Mutating a nanobody against a protein tyrosine phosphatase

The starting design is a 115-residue nanobody (VHH) that sits against a mostly helical surface of its target, a protein tyrosine phosphatase from Actinomycetota. All complexes here are computer models, and the binding outcomes are predicted from them rather than measured.

Target sequence: MKILVLCTGNSCRSQMAQGWLENFSNEIEVYSAGIKPAEKVNPFAIEAMDSFGIDISSYLTNNVEDYKSFAFDLVITVCDNAKESCPVVFDQVETIHESFPDPVNYEGTDDEKLKFYVEVSTRIRDWVQVILIEKDLIKDN

Starting binder sequence: QVQLQESGGGLVQAGGSLRLSCAASGSIADINLATWYRQAPGKQREWVATMYRFLDTEYASSVEGRFTLSRDNAKNTVYLQMNSLKPEDTAVYYCNLRRRGTDYWGQGTQVTVSS

Predicted structure:
């Protein structure tokens, strides 16, 4: 099963979602991309996932335009802009959506920022786990 | 470079208690994970408990309610309090600490629970 995760920048939310999806199952192929991709994965997203024992430090940002010829079974959007701006080529693909706060906008000390990235990541984890259970891709706890 | 030393293992009768220590050579304030594993002879290494930096501690179902994971940042030490010990708890116990993608391991400490 091939899954594409979209957000605007592909630096935080979609990267953390990809990390969780790959952590839950090694039998799915997961890709992530942005509508307007950032230059790199955000260091706070990397540290937040590391606090769960998940290494996403080698992940890259990708442009959704580079995936238009790929055959996906599922598209997951994690921000409203990604849902609204999803390429029409994916209109025939099943889409699941939830809007999560953009942690890049959070202001505070580095520790406060990191804690907020962890909180957003936890919400994404719980949501992605439900998706995988409902699709019979992992077992219900 | 963090160095870890486990201690506190030994021989104990069933129903007894032990406290394992995992002493680090440096600060543990920024450790993302602290995990205990155990390995009995001829068996695969088994997860016991994980303390997270930002989440509640998790325990294997076989030890939940009997074992308690804790830390003392002033002493740079992580503890595993083991109560109501059973012969099935006999193993070498290993401490693992994770910081920024790097895992640090101790040498292990033997716990033997006699019936």
């Amino acid at each position: 099963m091939k899954i594409l995760v979209l957000c605007t920048g592909n630096s935080c939310r979609s990267q953390m979602a990809q990390g969780w999806l790959e952590n839950f199952s090694n039998e799915i192929e997961v890709y992530s991309a942005g509508i307007k991709p950032a230059e790199k994965v955000n260091p706070f997203a990397i540290e937040a996932m590391d606090s769960f024992g998940i290494d996403i430090s080698s992940y890259l940002t990708n442009n959704v335009e580079d995936y238009k010829s790929f055959a996906f079974d599922l598209v997951i959007t994690v921000c409203d802009n990604a849902k609204e701006s999803c390429p029409v080529v994916f209109d025939q693909v099943e889409t699941i959506h939830e809007s999560f706060p953009d942690p890049v906008n959070y202001e505070g000390t580095d520790d406060e920022k990191l804690k907020f990235y962890v909180e957003v990541s936890t919400r994404i984890r719980d949501w992605v786990q439900v998706i995988l259970i409902e699709k019979d891709l992992i077992k219900d706890n | 470079q963090v160095q870890l030393q486990e201690s506190g293992g030994g021989l104990v009768q069933a129903g007894g208690s032990l406290r394992l220590s995992c002493a680090a050579s440096g600060s543990i304030a920024d450790i993302n994970l602290a995990t205990w594993y155990r390995q009995a002879p001829g068996k695969q290494r088994e997860w016991v408990a994980t303390m997270y930096r930002f989440l509640d501690t998790e325990y294997a179902s076989s030890v939940e309610g009997r074992f308690t994971l804790s830390r003392d940042n002033a002493k740079n030490t992580v503890y595993l309090q083991m109560n109501s010990l059973k012969p099935e708890d006999t193993a070498v116990y290993y401490c693992n600490l994770r910081r920024r993608g790097t895992d640090y391991w101790g040498q292990g400490t033997q716990v033997t629970v006699s019936s």

Numbering runs sequentially along each chain and follows no antibody scheme. In the binder's CDR1 loop, N32 hydrogen-bonds to target E47 and D50, while L33 rests on target F52. In CDR2, R53 forms a salt bridge with target E47, F54 lies against target S51, L114, K115 and V118, and L55 meets target F52. In CDR3, R98 pairs with the charge of target D50 and touches target G53, while R100 and G101 make backbone hydrogen bonds to that same aspartate.

Each step mutates the incumbent, the best design so far, and is compared with it. Mutations carry forward only when the variant becomes the incumbent.

1. L33S decreases predicted affinity. Leucine offers a nonpolar surface to the ring of target F52, and a small, polar serine plausibly cannot replace it in this setting. The variant cannot be placed reliably on the target, so that explanation is an inference.

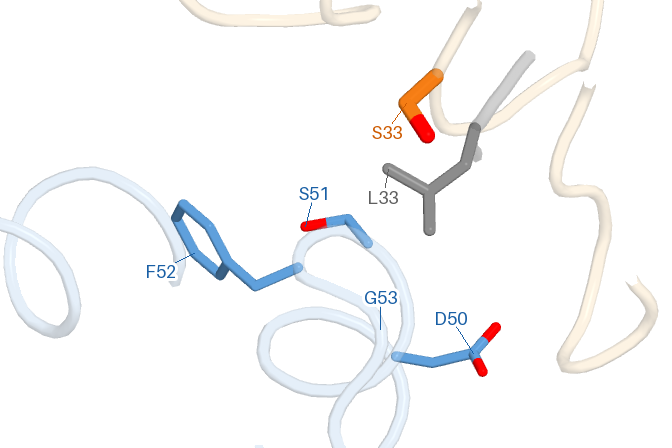
Binder L33S near target D50, S51, F52 and G53, with the old side chain gray, the new one orange and target residues blue. Only one of the repeated predictions is pictured each time, with dashes for its possible hydrogen bonds; some don't hold up in repeat predictions, and the text doesn't count them.

2. L33Y/L55F is disfavored by the calculation. Both leucines touch target F52, and both become larger, more rigid aromatics. Crowding is a possible cause, but no dependable binding geometry emerges to show it.

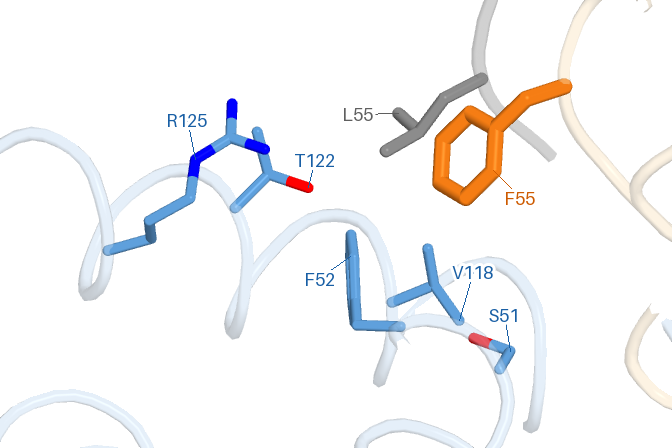
Binder L55F among target S51, F52, V118, T122 and R125.

3. With L33F/F54T, predicted affinity decreases. The binder's placement becomes uncertain. Threonine probably covers less of target L114, K115 and V118 than phenylalanine does, although the new ring at binder position 33 may also contribute.

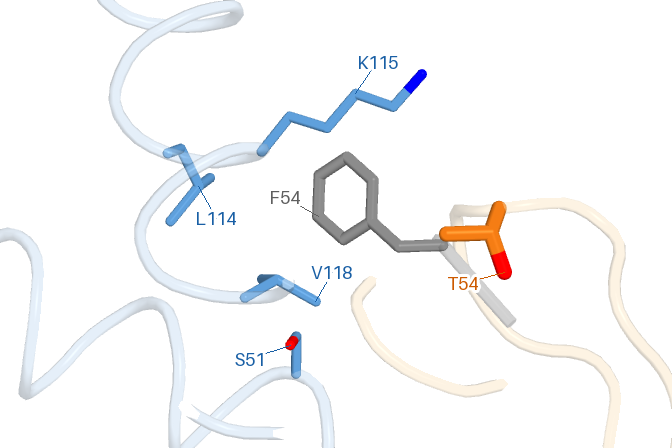
Binder F54T, overlaid on the earlier pose, beside target S51, L114, K115 and V118.

4. The calculation disfavors F54A/R100M/G101E, and it finds no clear arrangement for the complex. Alanine removes the ring that lies on target L114 and V118, and glutamate may bring a negative charge close to target D50. Neither effect can be separated from the loss of the arginine.

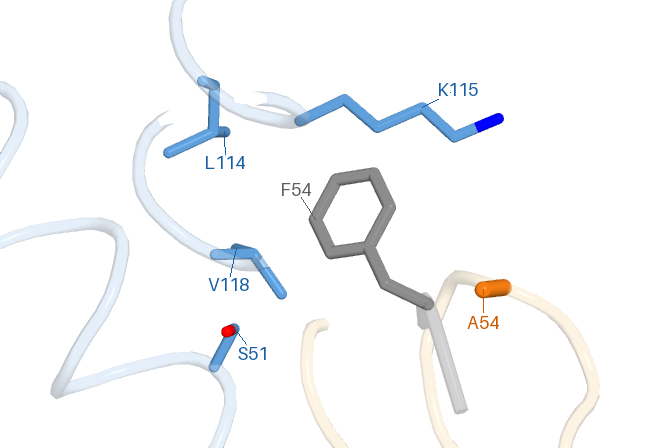
Binder F54A, overlaid on the earlier pose, with target S51, L114, K115 and V118.

5. R100Y/G101N lowers predicted affinity, so the starting design remains the incumbent. The original residues reach target D50 through backbone hydrogen bonds. New side chains could disturb the loop shape those bonds need, but the model is too uncertain to tell.

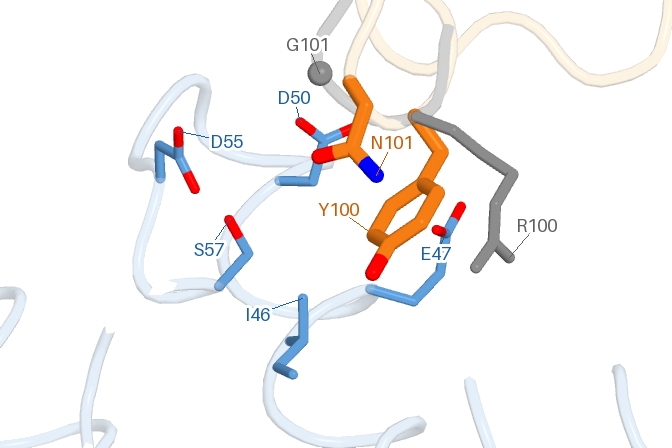
Binder R100Y/G101N, superimposed on the earlier pose, near target E47, D50 and D55.

6. L55I/R100S greatly increases predicted affinity and gives a new incumbent. Binder I55 keeps the contact with target F52, and binder Y52 now joins it there. S100 retains the backbone hydrogen bond to target D50 and adds a hydrogen bond to target E47. A short hydroxyl side chain is a reasonable partner for a carboxylate, but the gain belongs to the pair of mutations, since neither is tested alone.

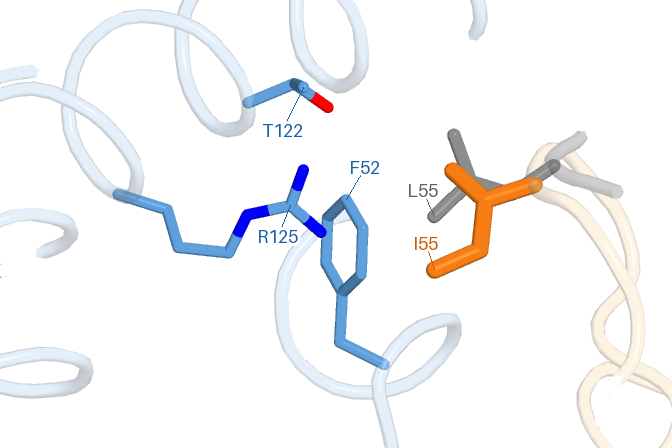
Binder L55I beside target F52, T122 and R125.

7. N32Y sharply decreases predicted affinity. Asparagine hydrogen-bonds to target E47 and D50, whereas tyrosine finds no lasting partner. The binder shifts, its L33 leaves target S51 and G53, and its R53 loses the salt bridge to target E47. The larger ring appears hard to accommodate among these particular neighbors.

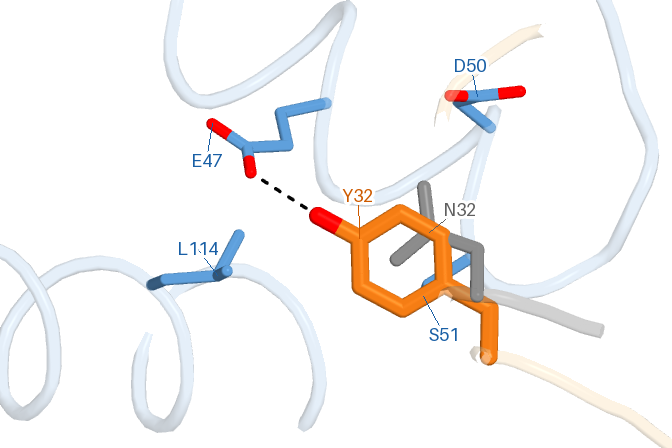
Binder N32Y with target E47, D50, S51 and L114.

8. L33T/G101N is disfavored. In the incumbent, L33 lies against target S51 and G53, which the shorter threonine only grazes. N101 preserves the backbone hydrogen bond to target D50 and adds contact with target D50 and D55. Looser packing at binder position 33 may outweigh that addition.

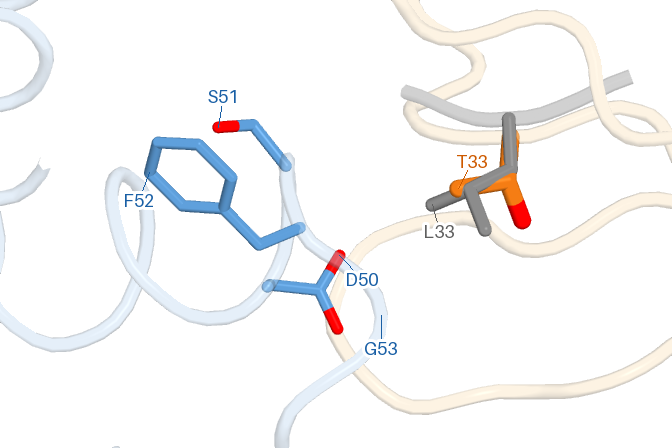
Binder L33T next to target D50, S51, F52 and G53.

9. Predicted affinity falls steeply with L33I. Isoleucine matches leucine in size but branches closer to the backbone, which may suit the fit against target S51 and G53 poorly. The variant has no trustworthy placement, and the contacts do not explain so large an effect.

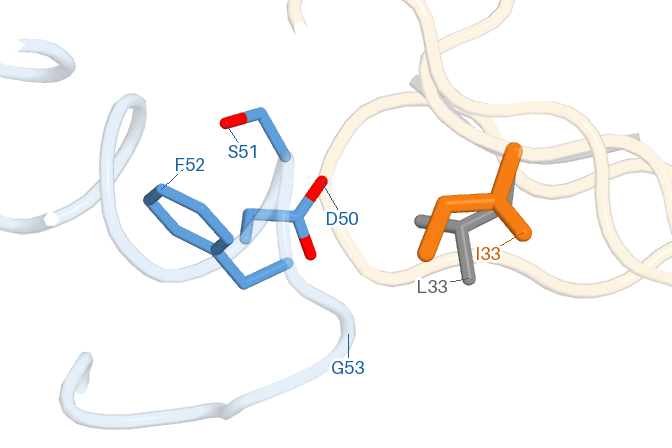
Binder L33I alongside target D50, S51, F52 and G53.

10. N32Y/L33S/G101H is favored by the calculation, and all three mutations carry forward. Y32 hydrogen-bonds to target E47 and lies against target S51 and L114, while S33 only brushes target S51. H101 keeps the backbone bond to target D50 and adds hydrogen bonds to both E47 and D50, acidic partners well suited to a histidine donor. Elsewhere, binder F54 trades target S51 for D111, binder E58 gains a salt bridge to target R125, and binder R98 bonds to the backbone of target D50. Binder R53 loses its bridge to target E47, and S100 its backbone bond to target D50. N32Y and L33S are each disfavored alone in earlier designs, so context matters. Perhaps the small serine gives the tyrosine room to settle, or perhaps the histidine compensates for both.

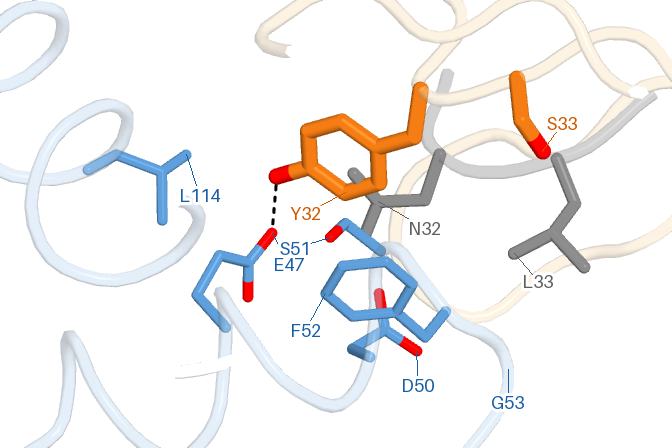
Binder N32Y/L33S near target E47, D50, S51 and L114.

11. F54L/S100R brings a large decrease in predicted affinity and leaves the binding geometry unresolved. Leucine offers less surface than phenylalanine to target D111, L114, K115 and V118, and restoring arginine removes the serine that bonds to target E47. Either change could be responsible.

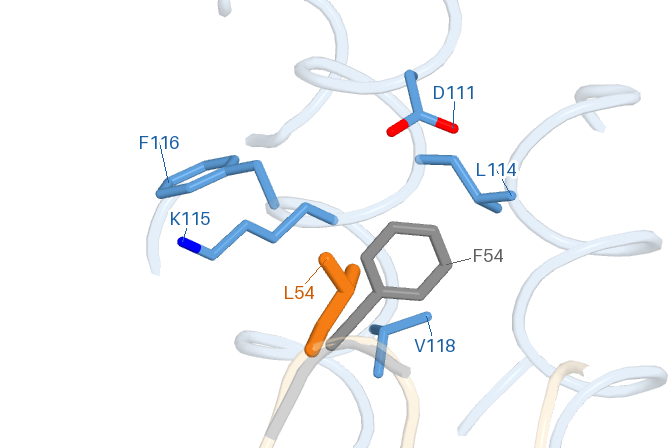
Binder F54L, overlaid on the earlier pose, among target D111, L114, K115 and V118.

12. Y52L/I55S/E58L is strongly disfavored. Binder Y52 and I55 both contact target F52, and binder E58 pairs with target R125. The mutations shrink the side chains around that phenylalanine and remove the charge needed for the salt bridge, which may be why no convincing complex emerges.

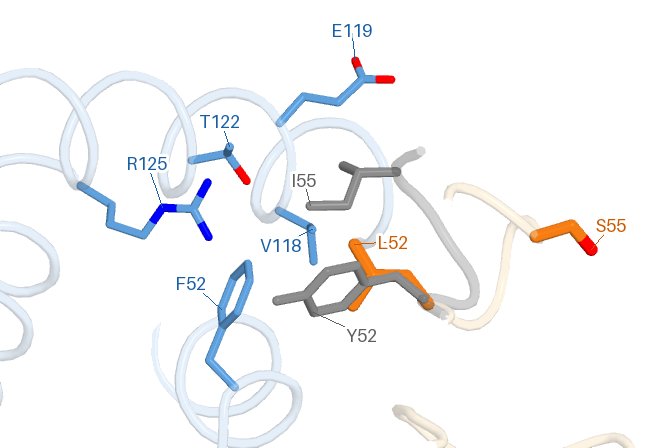
Binder Y52L/I55S, superimposed on the earlier pose, with target F52, V118, T122 and R125.

13. Y52H increases predicted affinity, and the variant becomes the incumbent. Histidine keeps the tyrosine's contact with target F52, adds packing against target S51 and V118, and hydrogen-bonds to S51. Here a single mutation earns the credit. A compact ring with polar nitrogens seems to suit a spot where a hydroxyl borders nonpolar side chains.

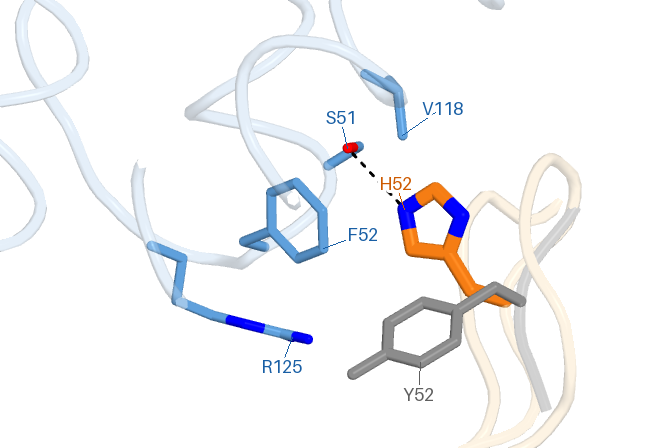
Binder Y52H beside target S51, F52, V118 and R125.

14. With E58R/R98V, predicted affinity drops sharply. Both original residues form salt bridges, E58 with target R125 and R98 with target D50. The first mutation could set like charges face to face, and the second leaves a short, neutral side chain. These are likely costs, though the variant's position cannot be established.

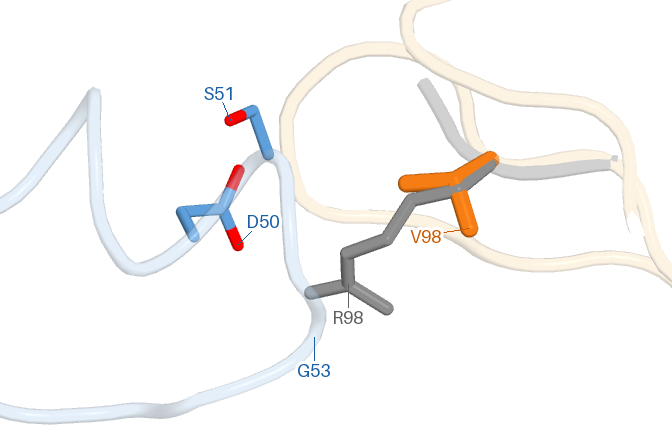
Binder R98V, overlaid on the earlier pose, near target D50, S51 and G53.

15. The calculation strongly disfavors F54M/R99K. Methionine still reaches target L114, K115 and V118 but no longer D111, and K99 gives up the arginine's faint contact with target D50. The incumbent's salt bridge from R53 to target D111 also disappears, along with the packing of R98 against target D50 and the hydrogen bond from H101 to target E47. A new bond from binder S61 to the backbone of target N141 apparently cannot offset these scattered losses.

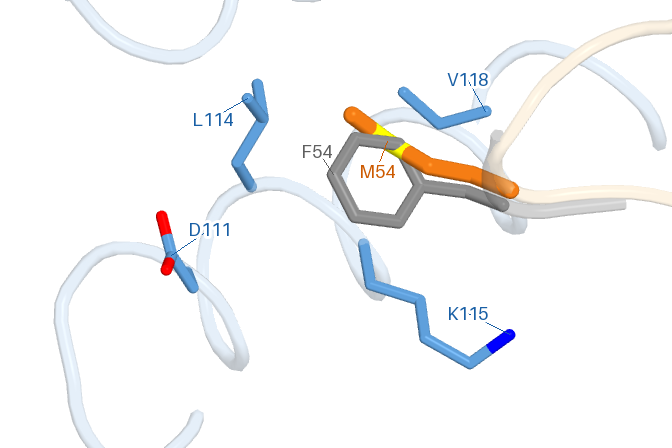
Binder F54M with target D111, L114, K115 and V118.

16. Y32D/R98H/H101Y greatly decreases predicted affinity. The binder adopts a different pose, with D32 against target V118, H98 at target S51 and F52, and Y101 hydrogen-bonded to target E47. Binder positions 98 and 101 lose their polar bonds to target D50. Adding an acid while removing an arginine probably makes a poorer match for this acidic patch.

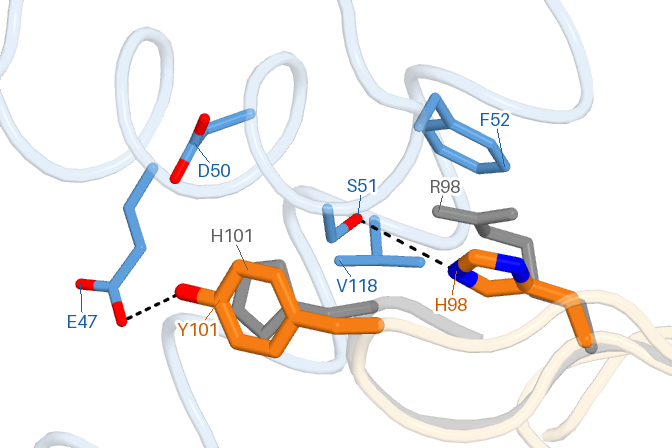
Binder R98H/H101Y, with the old binder laid onto the new pose, near target E47, D50, S51 and F52.

17. R98Y is heavily disfavored, and no reliable pose is found. Arginine forms a salt bridge with target D50, hydrogen-bonds to its backbone and rests against target G53. Tyrosine has bulk and a hydroxyl but no positive charge. This single mutation suggests that arginine's charge and reach matter, consistent with the valine and histidine variants.

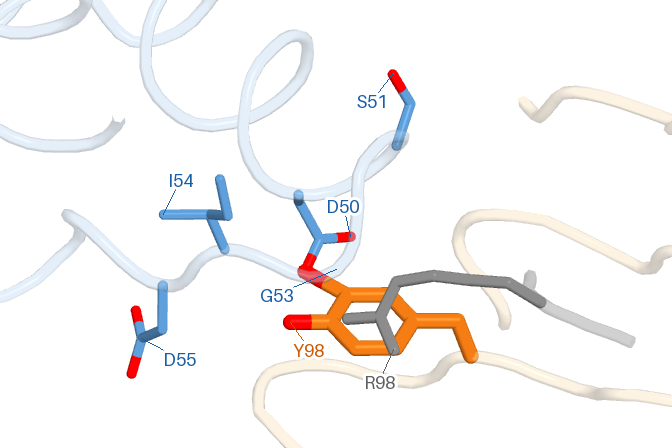
Binder R98Y beside target D50, S51, G53 and D55.

The best design overall is the incumbent from step 13. It carries N32Y/L33S/Y52H/L55I/R100S/G101H, its predicted affinity is far above that of the start, and its interface is modeled with confidence.

Final binder sequence: QVQLQESGGGLVQAGGSLRLSCAASGSIADIYSATWYRQAPGKQREWVATMHRFIDTEYASSVEGRFTLSRDNAKNTVYLQMNSLKPEDTAVYYCNLRRSHTDYWGQGTQVTVSS

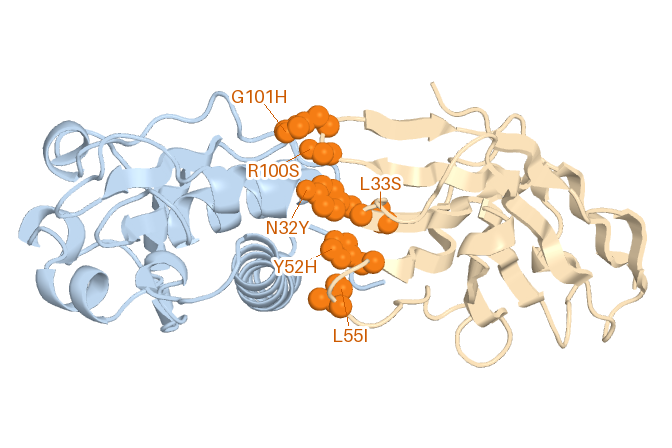
The whole final complex, with the target pale blue, the binder pale orange and the side chains that differ from the start as orange spheres.

The predictions favor a binder that meets the target's acidic E47 and D50 with hydrogen-bond donors and a positive charge. Binder R98 supplies the charge and has the most direct support, while Y32, S100 and H101 supply donors, each gained as part of a combination. Around target S51 and F52, the preferred binder has a compact polar ring, H52, beside a branched nonpolar side chain, I55. Binder F54 spreads an aromatic face over target L114, K115 and V118, and salt bridges from binder R53 to target D111 and from binder E58 to target R125 complete the interface.

The calculations argue against replacing binder R98. They also disfavor every variant that removes the F54 ring or the E58 charge, or adds an acid at binder position 32 or 101, although those changes always come with others. Binder positions 32 and 33 are best judged together with position 101, since Y32 and S33 are favored here only in combination with each other and with H101.